Side-chain replacements in a nanobody against ribonuclease 3

The nanobody covers strands, a loop and part of a helix on the double-stranded RNA-binding (DRBM) domain of ribonuclease 3 from Wolbachia sp. subsp. Brugia malayi. All structures here are computed, so every effect on binding is a prediction, not a measurement.

Target sequence: DPKTSLQEWTQKNKLPLPEYELMKQTGPAHSPEFTISICIENYGKVFACASSKKVAEQKAAELMLEKINN

Starting nanobody: EVQLVESGGGLVQPGGSLRLSCAASGRTSGIVLMAWYRQAPGKGRELVAGILIDGSTNYADSVKGRFTISRDNAKNTLYLQMNSLRPEDTAVYYCAAILLGGYGDDGLLGAYVDYWGQGTLVTVSS

Here is the predicted structure of the unmutated complex.
């Protein structure tokens, strides 16, 4: 679970918890698009768009974890 | 899908200015980062400038202070104002759109480009 892994990483490294924010919701009700951000103070910010908030948050967390592990 | 069409390239003398445009059409609502890349002859494609959905910008060191990236959200159009042009700025300039990306202390994160334009040639020569 990328969101949980990211939270654990921030705690281990004495960083603030990840903050997730809904930036916008677009598209028709039967096919919505959710654009979210994830911010870790003193590290970075990632944006993702997906058909649900949960999926968008998971994608953003995955990208941030990839950068951490590289 | 997304289509990107660049315009505004041309021949200009050193010290001159050009303004590039990139019109985006199609399903543009998922784009979180738009950027300009350039490719000089015999070289790889390099990031010039990016603008994120929250308005933050990032520039290559070689163009800072000379180039300005901007976006008109109502027109779905990305711009690059290029001032004080030098011969080393000669390249094909590409518009790029990215659906998953961000920024950190070392620049842009997730620089995998989802959509490219065809490119517009900029030549800086006396």
């Amino acid at each position: 679970d990328p969101k949980t892994s990211l939270q654990e990483w921030t705690q281990k490294n004495k960083l603030p918890l990840p903050e997730y924010e809904l930036m916008k919701q677009t598209g028709p009700a039967h096919s919505p698009e959710f654009t979210i951000s994830i911010c870790i103070e003193n590290y970075g910010k990632v944006f993702a768009c997906a058909s649900s908030k949960k999926v968008a948050e998971q994608k953003a967390a995955e990208l941030m974890l990839e950068k951490i592990n590289n | 899908e997304v289509q990107l069409v660049e315009s505004g390239g041309g021949l200009v003398q050193p010290g001159g200015s050009l303004r590039l445009s990139c019109a985006a059409s199609g399903r543009t609502s998922g784009i979180v980062l738009m950027a300009w890349y350039r490719q000089a002859p015999g070289k790889g494609r390099e990031l010039v400038a990016g603008i994120l959905i929250d308005g933050s910008t990032n520039y290559a060191d070689s163009v800072k202070g000379r180039f300005t990236i901007s976006r008109d959200n109502a027109k779905n159009t990305l711009y690059l104002q290029m001032n004080s042009l030098r011969p080393e700025d000669t390249a094909v300039y590409y518009c790029a759109a990215i659906l998953l990306g961000g920024y950190g202390d070392d620049g842009l994160l997730g620089a995998y480009v989802d959509y490219w334009g065809q490119g517009t040639l900029v030549t800086v020569s006396s």

Numbering runs sequentially along each chain, with no antibody scheme. Each variant is made from the parent, the best design so far, and every replacement is in one of the binder's recognition loops, CDR1 to CDR3.

Problem: Binder Y103, in CDR3, rests on target K45, and their backbones share a hydrogen bond. Does Y103->A help or harm binding?

Solution: It greatly harms predicted binding, and the parent stays. No reliable complex emerges. Alanine can make the same backbone bond, so the missing ring probably matters.

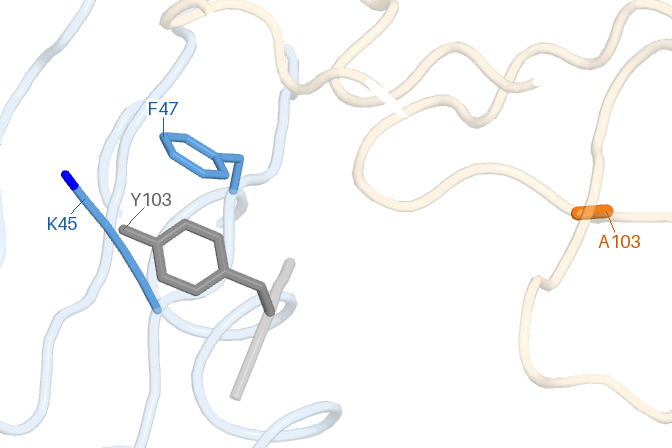
Y103->A on the parent's pose, with the old side chain gray, the new one orange, and target K45 and F47 blue. These views use one predicted model apiece and draw its polar contacts as dashes; only those that persist from model to model count as bonds in the text.

Problem: Binder G102, beside Y103, only grazes target K45, V46 and F47. Do G102->S and Y103->F together tighten or loosen the modelled complex?

Solution: They loosen it severely and are dropped. The binder has no convincing placement. The loop may need glycine's flexibility or tyrosine's hydroxyl, but the pair cannot tell us which.

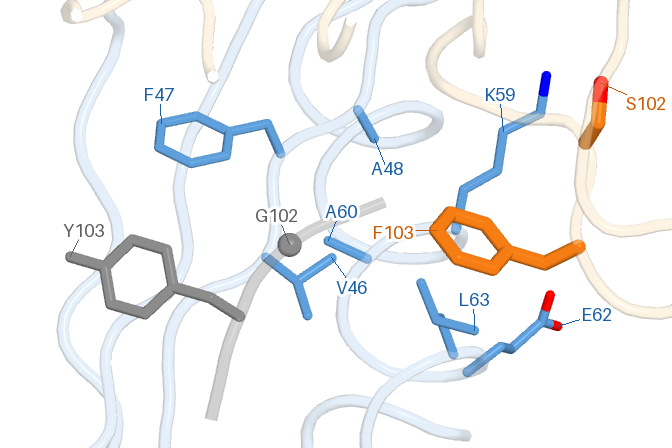
G102->S and Y103->F on the parent's pose, near target V46, F47 and L63.

Problem: In CDR1, binder S29 touches target T26, hydrogen-bonds to E33 and bonds through its backbone to K24. Would S29->H with Y103->F bind more weakly than the parent, or more strongly?

Solution: Far more weakly, by prediction, so neither is kept. The binding geometry becomes uncertain. Histidine may crowd serine's site, though Y103->F, shared with the previous variant, could explain both results.

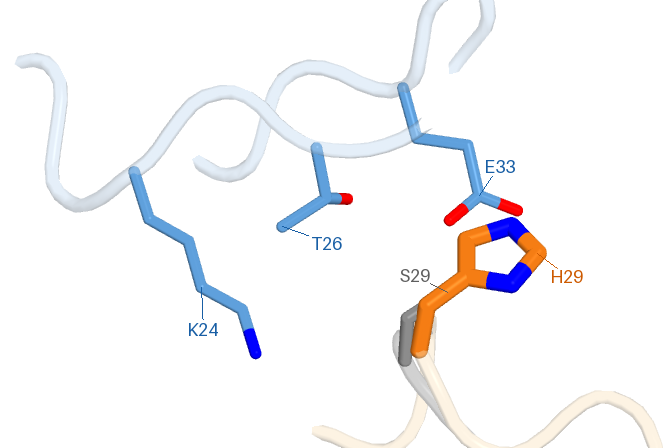
S29->H on the parent's pose, beside target K24, T26 and E33.

Problem: Binder D54, in CDR2, forms a salt bridge with target K45 and touches F47. Does D54->L leave affinity intact?

Solution: No, predicted affinity drops sharply, and D54 stays. There is no dependable structure to inspect, but leucine cannot pair with lysine's positive charge, a likely cause.

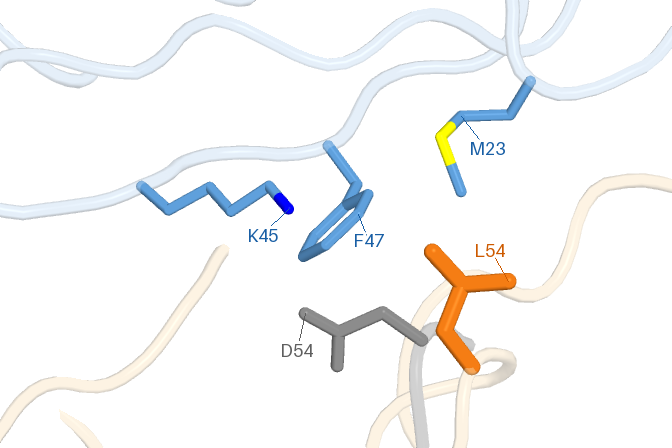
D54->L on the parent's pose, with target M23, K45 and F47.

Problem: Binder G30, in CDR1, hardly reaches target E33 and C49. Is binding worse or better with G30->K?

Solution: Better in the model, and this becomes the parent. K30 lies against both residues, and binder V32 gains contact with target A48. Lysine plausibly fills empty space while bringing positive charge near the glutamate.

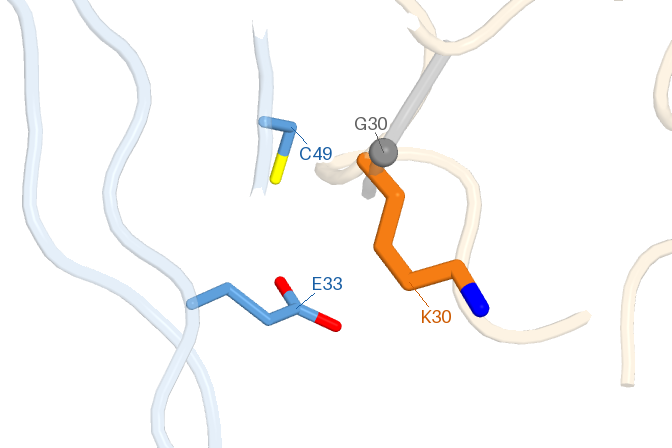
G30->K beside target E33 and C49.

Problem: Binder R27, in CDR1, makes a salt bridge with target E33 and a hydrogen bond to the backbone of S31. Does R27->N help or harm?

Solution: It harms predicted binding, so R27 stays. Asparagine makes no lasting contact, probably being too short and uncharged. Losses elsewhere include a backbone bond between binder L99 and target C49.

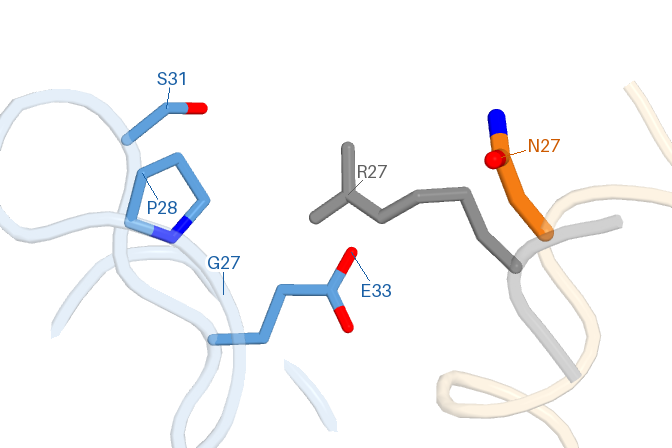
R27->N near target S31 and E33.

Problem: Binder L100, in CDR3, sits against target A48, K59 and L63, where strand meets helix. Does L100->V tighten or loosen the modelled complex?

Solution: It tightens the complex and is carried forward. Valine touches the same residues, so the contacts alone do not explain the gain. Its compact, branched shape may fit more comfortably.

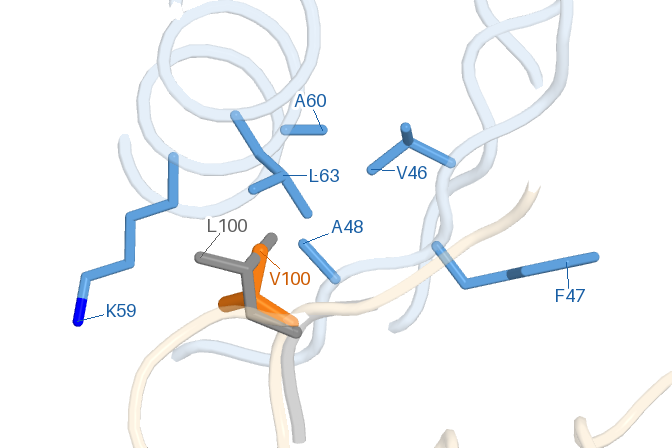
L100->V among target A48, K59 and L63.

Problem: Binder S29 still engages target K24, T26 and E33. Would the S29->T variant bind more weakly or more strongly?

Solution: Probably neither; predicted binding is roughly equal, and serine stays. Threonine lacks the bond to K24 but keeps the T26 contact and the E33 hydrogen bond, suggesting that either small hydroxyl side chain serves.

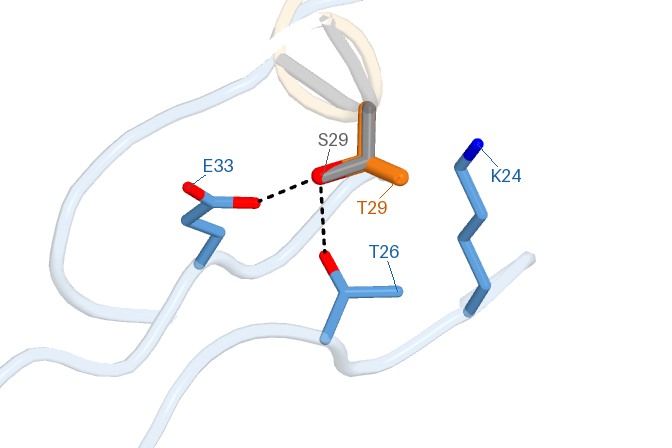
S29->T with target K24, T26 and E33.

Problem: Binder L52, in CDR2, touches target F47, while binder L109, in CDR3, touches target L63 and K67. Do L52->F and L109->F leave affinity unchanged?

Solution: No, predicted affinity increases, and both enter the parent. F52 stays against F47, and F109 adds target V46. Binder Y103 now reaches F47 too, and the starting design's salt bridge from binder D54 to target K45 reappears. The rings may cover this nonpolar surface more fully, but neither can be credited alone.

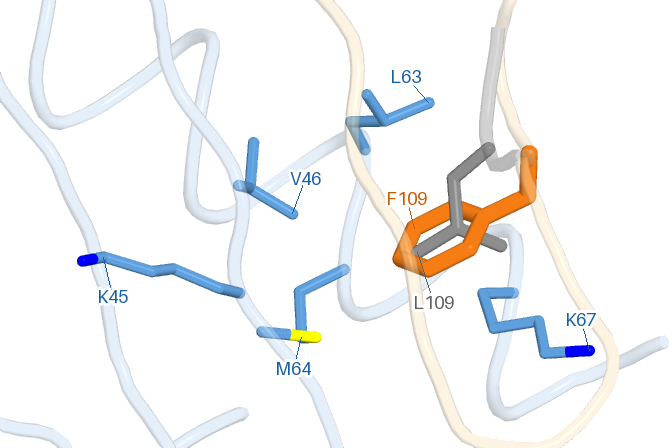
L109->F against target V46, L63 and K67.

Problem: Binder D54 pairs with target K45 beside F47. Is binding worse or better with D54->W?

Solution: Much worse by prediction, and the parent stands. No trustworthy arrangement results. Leucine and tryptophan both fare badly here, suggesting that nonpolar bulk cannot substitute for a small, negative side chain.

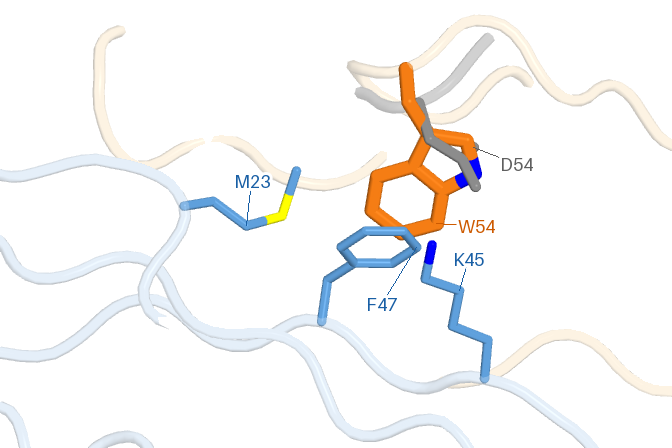
D54->W on the parent's pose, near target M23, K45 and F47.

Problem: Binder K30 contacts target E33 and C49, and binder F109 contacts target V46, L63 and K67. Do K30->E and F109->Y help or harm?

Solution: Together they harm predicted binding and are dropped. Y109 keeps those contacts and adds a hydrogen bond to the backbone of target Y43. E30 still touches C49 but puts negative charge near E33. Repulsion is a plausible cause, though the replacements are not separated.

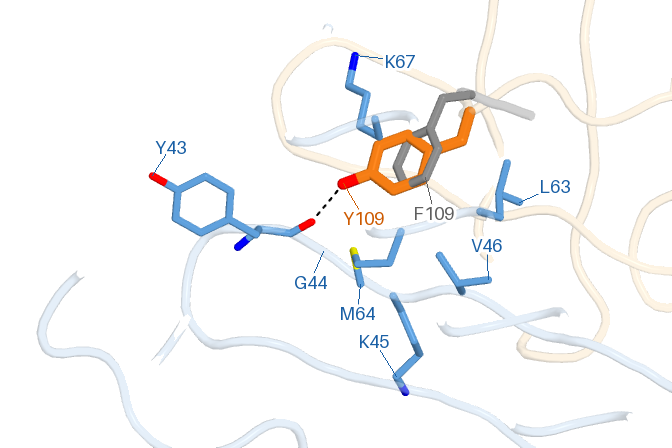
F109->Y with target Y43, V46, L63 and K67.

Problem: Binder R27 now bonds to both the backbone and side chain of target S31 while pairing with E33. Does R27->G tighten or loosen the modelled complex?

Solution: It loosens the complex, so arginine remains. Glycine holds no stable contact, and binder V100 loses target K59. As with asparagine, the missing reach and charge probably matter.

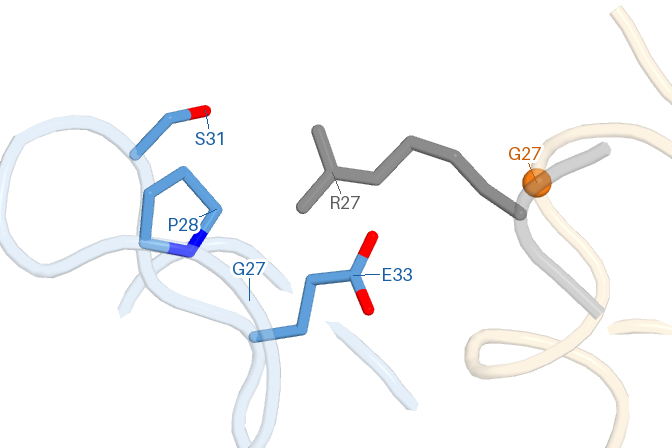
R27->G near target P28, S31 and E33.

Problem: Binder V100 nestles against target A48, K59 and L63. Would V100->A bind more weakly than the parent, or more strongly?

Solution: Far more weakly, the model predicts, and valine stays. The binder cannot be placed with confidence. Alanine probably underfills a site that valine fits better than the larger leucine.

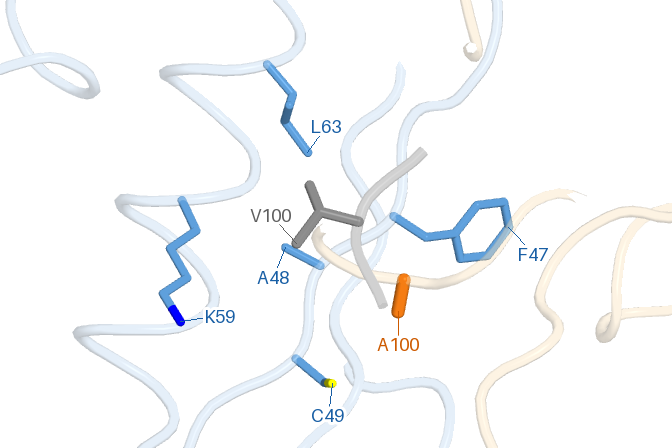
V100->A among target A48, K59 and L63.

Problem: Binder K30 lies along target E33 and C49. Does K30->Y leave affinity intact?

Solution: No, predicted affinity falls steeply, and lysine is kept. Tyrosine touches the same pair, and binder I53 gains target K24 and T35. However, binder R27 loses its bond to the S31 backbone and its packing against E33, and binder S29 loses its bond to K24. The ring may push CDR1 out of position.

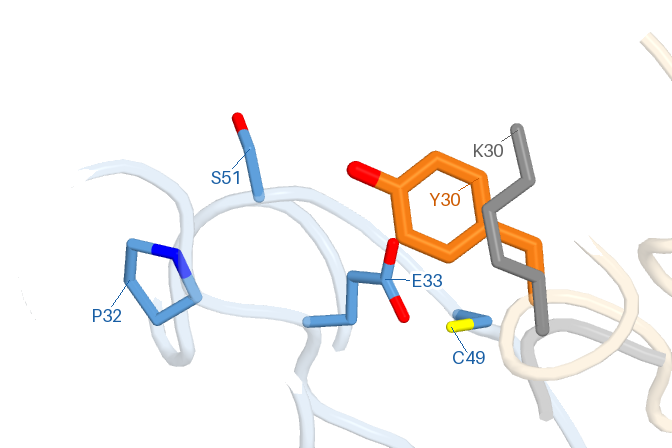
K30->Y beside target E33 and C49.

Problem: Binder Y112, in CDR3, touches target E66 and hydrogen-bonds to it. Is binding worse or better with Y112->F?

Solution: Neither; predicted binding is about the same, and the parent stays. Phenylalanine has no persistent target contact, so the bond seems worth little, perhaps because water can replace it.

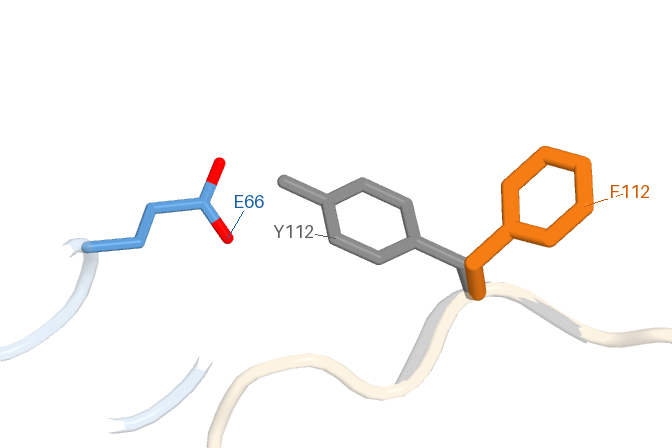
Y112->F near target E66.

Problem: Binder Y103 leans on target K45 and F47, with a backbone bond to K45. Does Y103->E help or harm?

Solution: It harms predicted binding greatly and is not kept. Glutamate retains that bond and adds hydrogen bonds involving target K45 and K67. Despite some new packing elsewhere, binder R27 loses its bonds to target S31, and binder K30 loses target E33. As with alanine, losing the ring probably unsettles the interface.

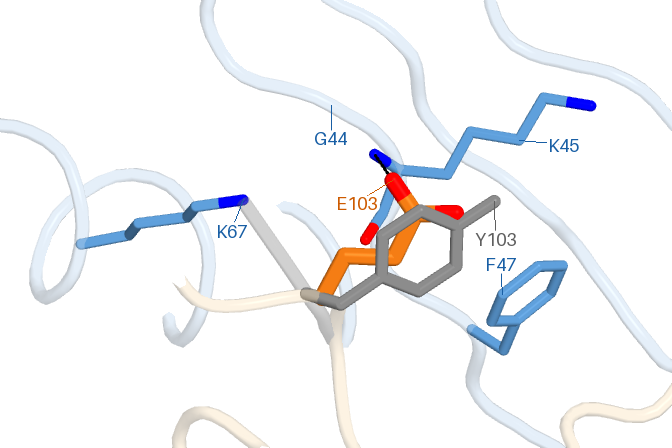
Y103->E with target K45, F47 and K67.

The best design carries G30->K, L52->F, L100->V and L109->F. It has a confidently modelled interface and is predicted to bind far better than the start.

Final nanobody: EVQLVESGGGLVQPGGSLRLSCAASGRTSKIVLMAWYRQAPGKGRELVAGIFIDGSTNYADSVKGRFTISRDNAKNTLYLQMNSLRPEDTAVYYCAAILVGGYGDDGLFGAYVDYWGQGTLVTVSS

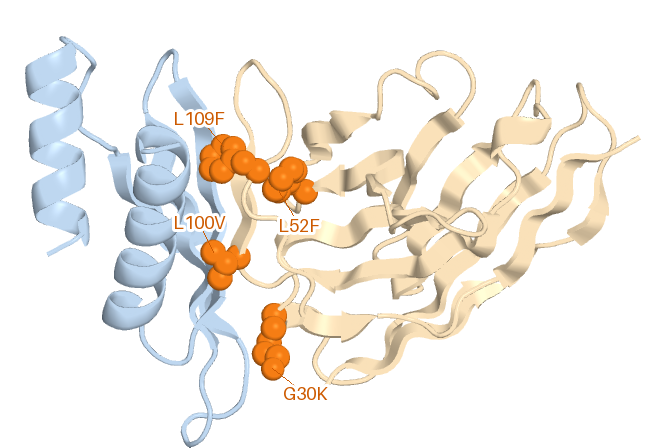
The final complex, with the target pale blue, the binder pale orange and the side chains that differ from the start as orange spheres.

The predictions favor a binder whose CDR3 pairs backbone to backbone with the target strand, through binder L99, G101 and Y103 against target C49, F47 and K45. Around that pairing they favor fitted packing: valine at binder position 100, tyrosine at 103, and phenylalanines at 52 and 109, supported only as a pair. Charges are best complementary, with binder R27 and K30 near target E33 and binder D54 opposite target K45. Binder position 29 accepts serine or threonine, and 112 tyrosine or phenylalanine.

In the binder, the predictions argue against shortening R27, shrinking position 100 to alanine, removing the ring at 103, or placing nonpolar bulk at 54 or tyrosine at 30. Glutamate at 30, histidine at 29, serine at 102 and phenylalanine at 103 are suspect, though each appears only alongside another replacement.